# Substitutions in a minibinder against a Spo0A domain protein

The target is the sporulation initiation factor Spo0A C-terminal domain-containing protein from Bacillota.

Target sequence: MNGIVNLNTRVSELLDRMGVPDYTAGYSFLHTAIMSVYEQPDLLGSIIECIYVVVANKHKTTVAHVEEELEHVLLATLLSGDRVMLQKVLHTLHYRQPTLREFIEMSLKYIRSAEQVG

Starting binder sequence: MTAEERREARGHPITREEGEFQLRVLAGLLRRLERTLARGPEAPPEAIRVQKNFLRHALTMVREDFEEVEDPEDLLAEYDRLAARIRRAIA

A model of the two together, with the target as the first chain:
Amino acid sequence: MNGIVNLNTRVSELLDRMGVPDYTAGYSFLHTAIMSVYEQPDLLGSIIECIYVVVANKHKTTVAHVEEELEHVLLATLLSGDRVMLQKVLHTLHYRQPTLREFIEMSLKYIRSAEQVG
Amino acid sequence: MTAEERREARGHPITREEGEFQLRVLAGLLRRLERTLARGPEAPPEAIRVQKNFLRHALTMVREDFEEVEDPEDLLAEYDRLAARIRRAIA
């Protein structure tokens, strides 16, 4: 229980440091997606729509709405976010558009890496 | 963030490759808005408002960053064509 509360906060802190716009529904959906993949890692191996379904169910909205907000927030982050922090998290992807799956995977990888150091 | 603050955070002037990437992302945002608008009455007005407002901000931000690019003429020409499309969509 304590580890989940700490992860919830660490995901928010990471999204904020990357400059993910926090005034969109996409921020909340992205946060939920990352938490959901942490709880069920097999979601990363599934088609991306499985993640959309999980997020849509948790937010009581449609899959189409989740997809649109997540894709928008990804693009908005790549344009207006913190380029230094994005490079640290995404490594060599800062000149290429990462997929949503890659963004989620690399975010979790960064968080796990920080836990081991600290 | 102002252009000066973004430059300081980057630690260098924006490069040509970064400018080209910004244009691709800006084009993607326009396509997202166009898809949202194409849903007609079912498109949430708040989503339209948020997407339009972000594009207005993004146009200014990208244009300001391009002032740092060496030999920006090609990038500015592409920017102008894309910005015209964006301005029509957000009008």
């Amino acid at each position: 229980m304590n580890g989940i509360v700490n992860l919830n906060t660490r995901v928010s802190e990471l999204l904020d440091r990357m400059g993910v716009p926090d005034y969109t529904a996409g921020y909340s959906f992205l946060h939920t997606a990352i938490m959901s993949v942490y709880e069920q890692p097999d979601l990363l191996g599934s088609i991306i729509e499985c993640i959309y379904v999980v997020v849509a169910n948790k937010h009581k909205t449609t899959v189409a709405h989740v997809e649109e907000e997540l894709e928008h927030v990804l693009l908005a982050t790549l344009l207006s976010g913190d380029r230094v922090m994005l490079q640290k998290v995404l490594h060599t992807l800062h000149y290429r558009q990462p997929t949503l799956r890659e963004f989620i995977e690399m975010s979790l990888k960064y968080i796990r890496s920080a836990e081991q150091v600290g | 963030m102002t252009a000066e603050e973004r430059r300081e955070a980057r630690g260098h002037p924006i490069t040509r490759e970064e400018g080209e990437f910004q244009l691709r992302v800006l084009a993607g945002l326009l396509r997202r808005l166009e898809r949202t608008l194409a849903r007609g009455p079912e498109a949430p007005p708040e989503a339209i408002r948020v997407q339009k407002n972000f594009l207005r901000h993004a146009l200014t931000m990208v244009r300001e960053d391009f002032e740092e690019v060496e030999d920006p003429e090609d990038l500015l020409a592409e920017y102008d064509r894309l910005a015209a499309r964006i301005r029509r969509a957000i009008a």

All structures here are predicted, and every change in binding comes from a computational model's assessment of them, not from measurement.

## 1. A58M

A58M is predicted to destabilize the starting complex severely. The binder's A58, in helix 3, only grazes target L79, and with methionine the model finds no reliable binding arrangement. There is probably too little room for a long side chain, and the starting design remains the baseline.

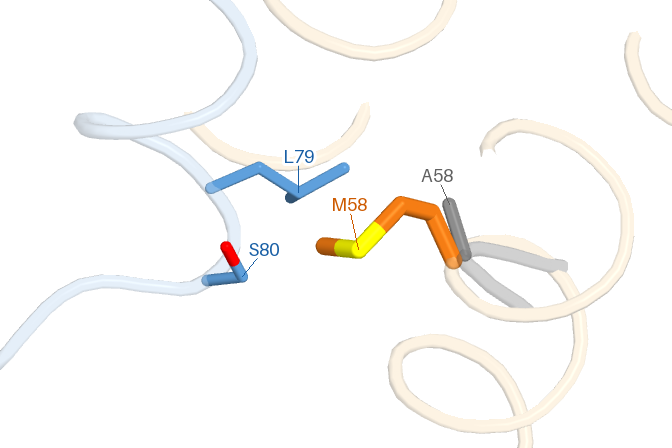
A58M overlaid on the earlier pose, with the old side chain gray, the new one orange, and target L79 and S80 blue. Each close-up shows one of several predicted models, with close polar atoms joined by dashes; the text goes by what most predictions agree on, which may be fewer bonds.

## 2. E17L

E17L is computed to be favorable and becomes the baseline. In binder helix 2, glutamate rests against target Y95, whereas leucine just brushes target H94. Binder F21 gains contact with target L93, and binder L26 with target L79, so the benefit may come from how the surrounding helix settles.

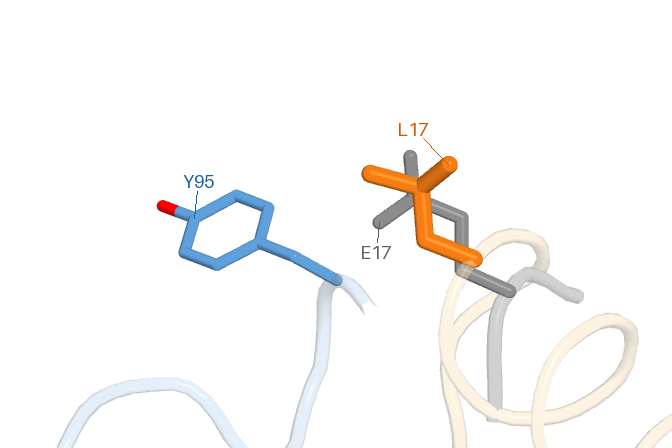
E17L beside target Y95.

## 3. F54Y

With F54Y, the design is far less likely to bind, by the model. F54, in binder helix 3, lies against target H72, A76 and S80, while the tyrosine variant cannot be placed with confidence. The added hydroxyl may crowd this patch or be buried without a partner.

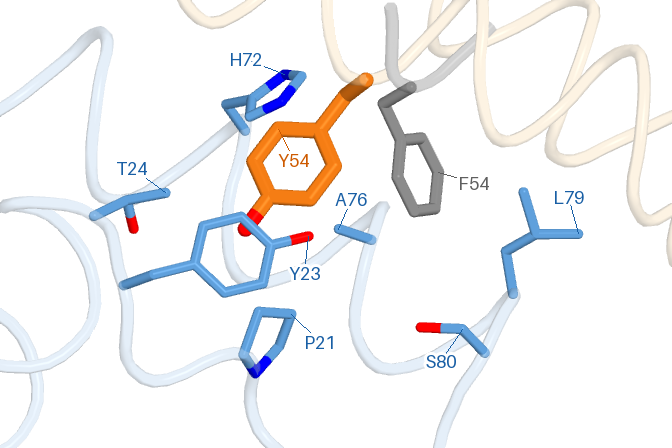
F54Y among target Y23, H72, A76, L79 and S80.

## 4. Q51N

Q51N is computed to be strongly unfavorable. The glutamine in binder helix 3 hydrogen-bonds to target E68 and leans on target H72. Asparagine keeps the amide but is one carbon shorter, and insufficient reach could explain why no dependable complex emerges.

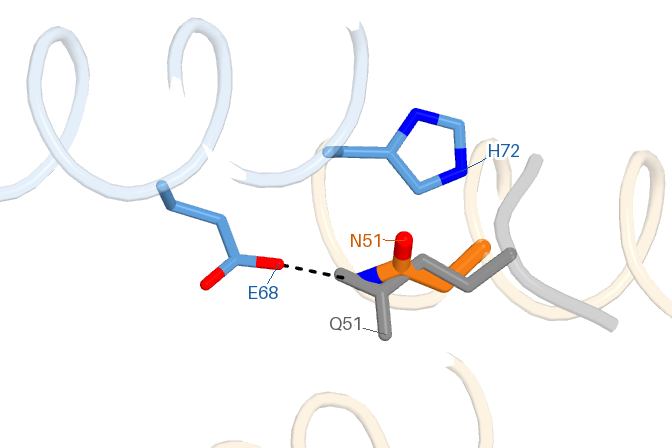
Q51N with target E68 and H72.

## 5. R24K

R24K is predicted to destabilize the complex. From binder helix 2, arginine donates a hydrogen bond to the backbone of target Y95, while lysine holds no lasting contact. Positive charge alone apparently cannot replace that interaction.

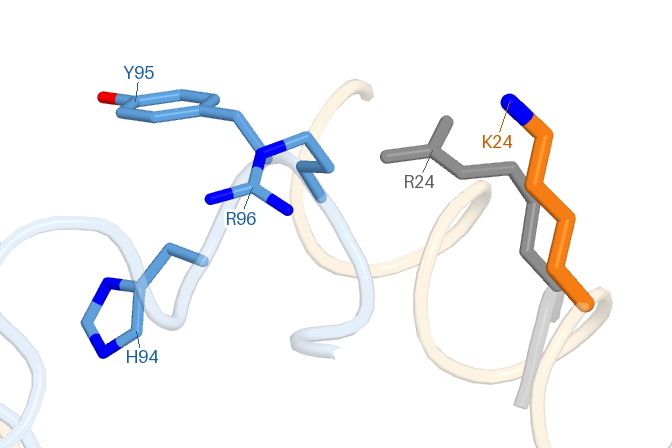
R24K near target H94, Y95 and R96.

## 6. F54L

The model makes binding much less likely with F54L. The binder loses the ring that meets target H72, A76 and S80, and its placement becomes uncertain. Since both leucine and tyrosine fare poorly, the site seems to prefer a flat, wholly nonpolar side chain.

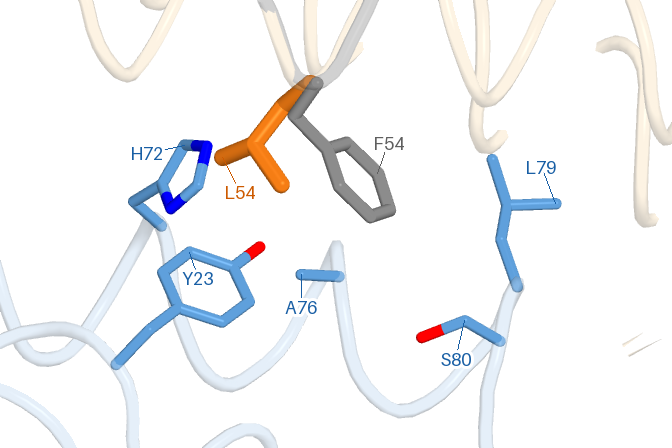
F54L overlaid on the earlier pose, with target Y23, H72, A76, L79 and S80.

## 7. E18I

A large destabilization is predicted for E18I. In binder helix 2, E18 forms a salt bridge with target R83 and also touches target H94. Isoleucine cannot pair with that charge, a plausible reason why the variant has no convincing bound structure.

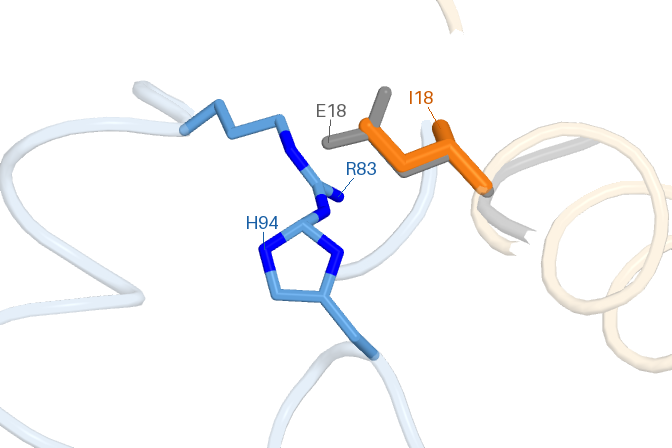
E18I overlaid on the earlier pose, with target R83 and H94.

## 8. R24S/A47S

R24S/A47S is predicted to stabilize the complex, and both substitutions join E17L in the baseline. Binder position 24 trades its hydrogen bond to the target's Y95 backbone for hydrogen bonding with target Q97, partly through backbone. Binder V25 now meets Q97 as well.

In binder helix 3, A47 has no regular partner, but serine's hydroxyl bonds to target E68. Small polar side chains seem to suit both sites, though neither substitution can be credited separately.

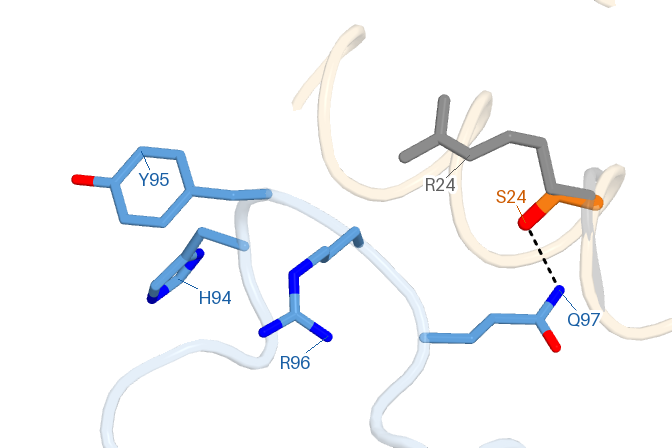
R24S beside target H94, Y95, R96 and Q97.

## 9. S24Y/F54M

S24Y/F54M is computed to be highly unfavorable. It replaces the binder serine bonded to target Q97 and the ring covering target H72, A76, L79 and S80, leaving no trustworthy pose. The earlier results at position 54 make methionine a suspect, but the bulky tyrosine may contribute too.

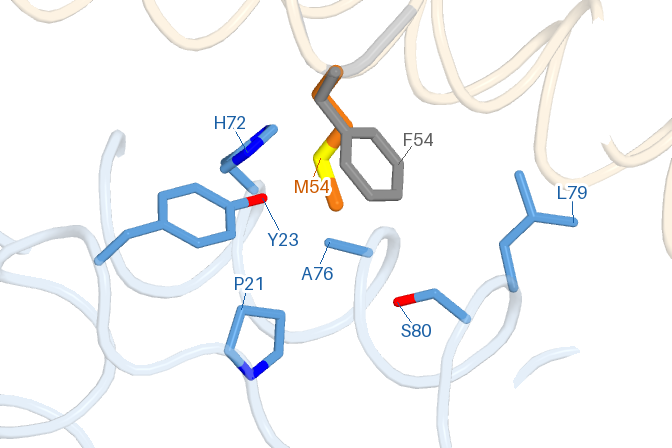
F54M overlaid on the earlier pose, with target H72, A76, L79 and S80.

## 10. R32V

R32V makes the design more likely to bind, by the model, and is carried into the baseline. In binder helix 2, arginine lies along target E71 and L75, whereas valine sits against target E68 and E71.

Elsewhere, binder R35 gains a salt bridge to target E71, and binder R10 and R39 reach target R83 and A64, respectively. Binder S47 and Q51 give up their hydrogen bonds to target E68, and binder M61 leaves target S80. The compact valine may let the helices reseat, with gains that outweigh these losses.

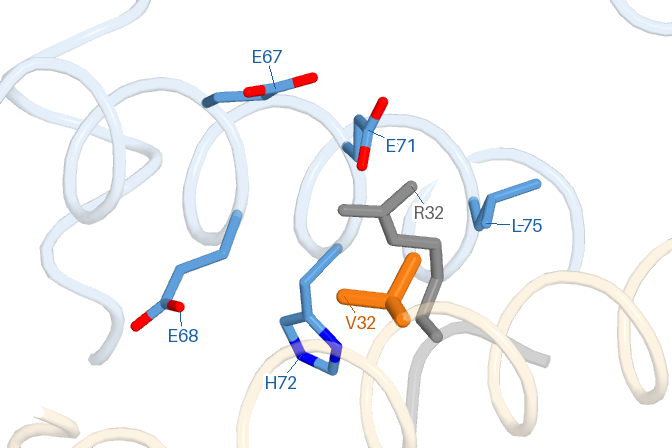
R32V with target E68, E71, H72 and L75.

## 11. L17E/S24I

Predicted stability is essentially unchanged by L17E/S24I, so the baseline stands. Binder L17 touches target Y95 in this baseline and binder S24 bonds to target Q97, but neither replacement keeps a consistent contact. Binder V25 also leaves Q97, while binder L29 picks up target H72.

The contacts do not explain why undoing the favorable E17L carries no net cost. The altered background or the isoleucine might compensate.

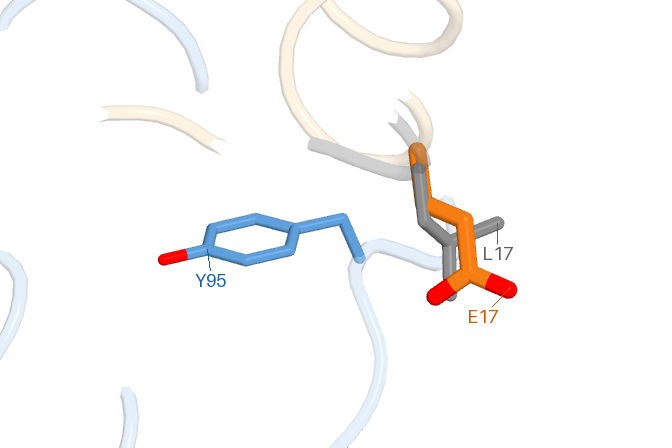
L17E beside target Y95.

## 12. S24A/P44V

S24A/P44V is computed to be neutral and is not retained. Alanine gives up the hydrogen bonding to target Q97, and binder V25 loses that neighbor too. At binder loop position 44, valine touches target H65 as proline does, and binder S47 gains a hydrogen bond to the same histidine. Either these changes offset each other or the Q97 contacts matter little.

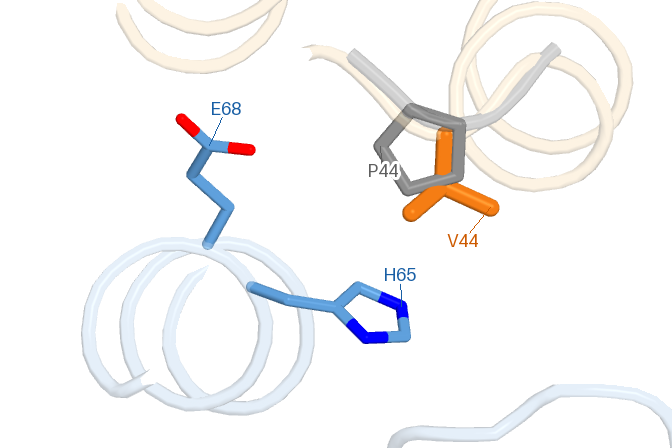
P44V near target H65 and E68.

## 13. F21W

With F21W, the design is about as likely to bind as the baseline, by the model. F21, in binder helix 2, contacts target L78, R96 and Q97. Tryptophan keeps L78 and R96 and exchanges Q97 for target H94, so the larger ring seems to fit without adding anything.

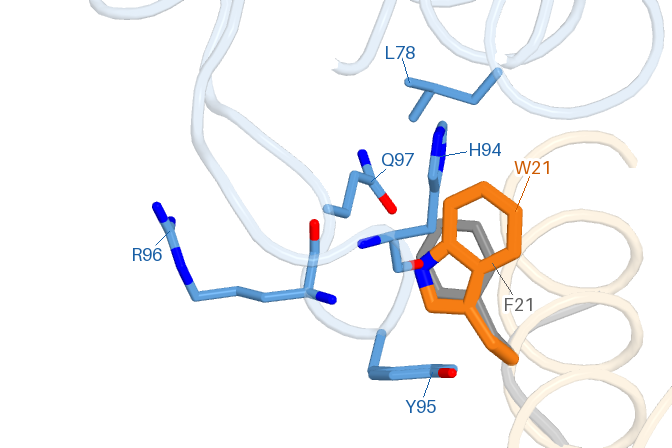
F21W among target L78, H94, R96 and Q97.

## 14. F21S

F21S is predicted neither to stabilize nor to destabilize the complex appreciably. Serine abandons the ring's contacts and only skims target Y95, and the backbone hydrogen bond between binder S24 and target Q97 disappears. Meanwhile binder L29 meets target H72, and binder R39 meets target E68. A residue that looks well packed can apparently be dispensable, perhaps because other contacts adjust.

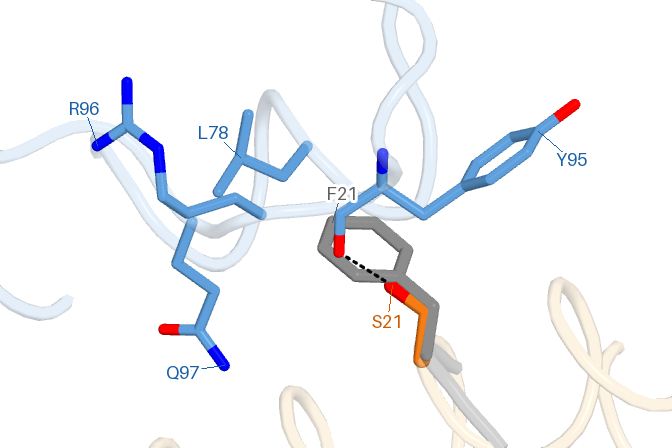
F21S with target L78, Y95, R96 and Q97.

## 15. V32Y

V32Y is predicted to destabilize the complex greatly. Where the binder's valine touches target E68 and E71, tyrosine touches target E68 and H72 and hydrogen-bonds to target E69. Along the same helix, binder S24 and V25 lose hold of target Q97.

Designs 11 and 12 tolerate losing Q97, so the likelier cause is that the bulky ring disturbs the seating of helix 2, despite its new hydrogen bond.

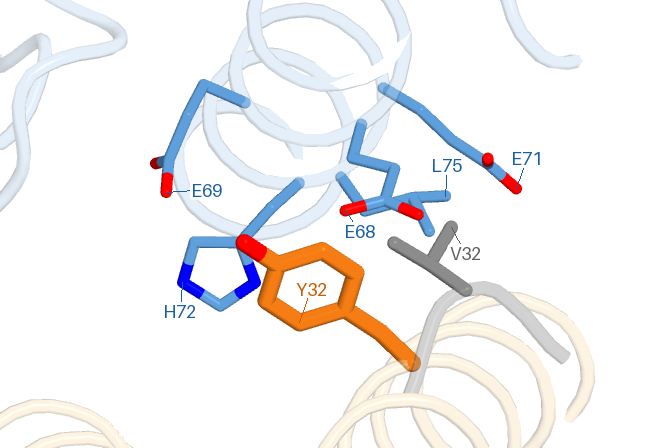
V32Y among target E68, E69, E71 and H72.

## 16. R10M

The computed effect of R10M is negligible. In binder helix 1, R10 rests against target R83, bringing like charges together. Methionine removes both the repulsion and the contact, which may cancel out. Binder R39 gains packing against target E68, and binder M61 against target S80, without net benefit.

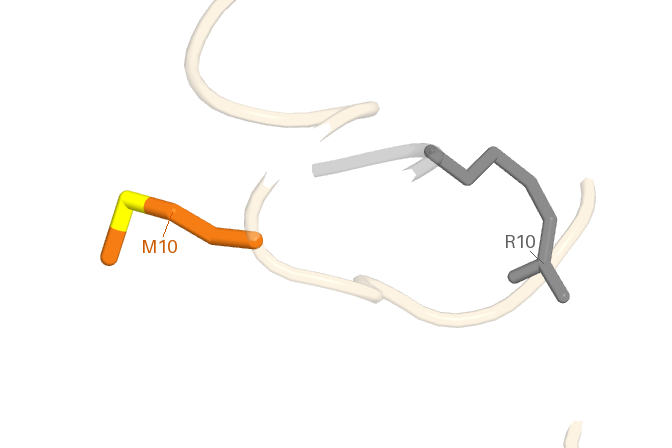
R10M with the old binder overlaid on the new pose and no target residue near enough to draw.

## 17. F21M

F21M leaves the modelled likelihood of binding about the same, and the baseline is kept. Of the ring's target partners L78, R96 and Q97, methionine retains only R96. Binder R10 parts from target R83, and binder S24 loses its backbone hydrogen bond with target Q97, while binder R39 and M61 settle against target E68 and S80. As with tryptophan and serine, position 21 appears permissive.

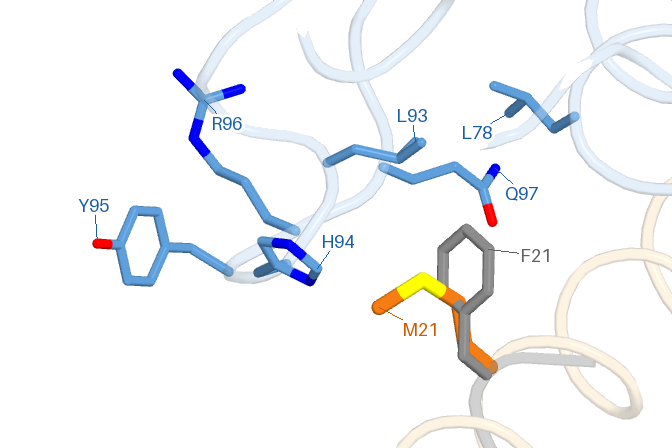
F21M near target L78, R96 and Q97.

## What this target wants from a binder

The best design overall is design 10, carrying E17L/R24S/R32V/A47S. By the model, it is far more likely to bind than the start.

Final sequence: MTAEERREARGHPITRLEGEFQLSVLAGLLRVLERTLARGPEAPPESIRVQKNFLRHALTMVREDFEEVEDPEDLLAEYDRLAARIRRAIA

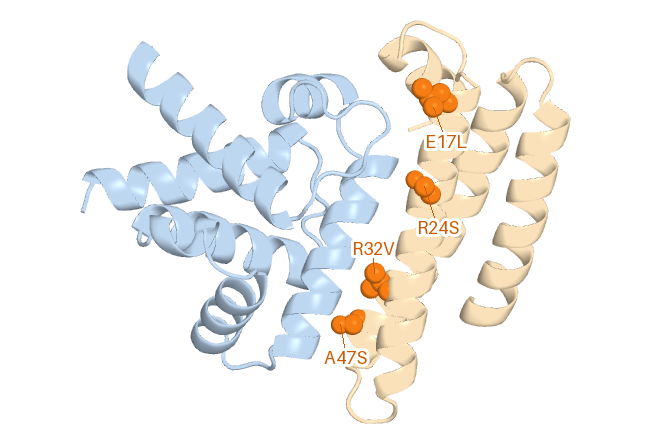
The final complex, with the target pale blue, the binder pale orange, and side chains that differ from the start as orange spheres.

The predictions favor a nonpolar center, with binder V25, L26, L29, F54 and M61 covering the target helix around L75, A76, L78 and L79. Of these, only position 54 is varied, and it prefers phenylalanine to tyrosine or leucine. Nearby, binder position 58 seems best kept small.

Around this center, they favor glutamate at binder position 18 facing target R83, glutamine at 51 against target H72, and compact valine at 32. Binder R35, T36 and R39 supply polar partners for the acidic target E68 and E71, although their importance is untested. Serines at binder positions 24 and 47 help as a pair, and leucine at 17 helps in the starting background.

Binder positions 10 and 21 tolerate change, as do 17, 24 and 44 in the neutral pairs tried. The predictions argue against bulk at 58, tyrosine at 32, shortening Q51, making E18 nonpolar, exchanging arginine for lysine at 24, and altering the ring of F54.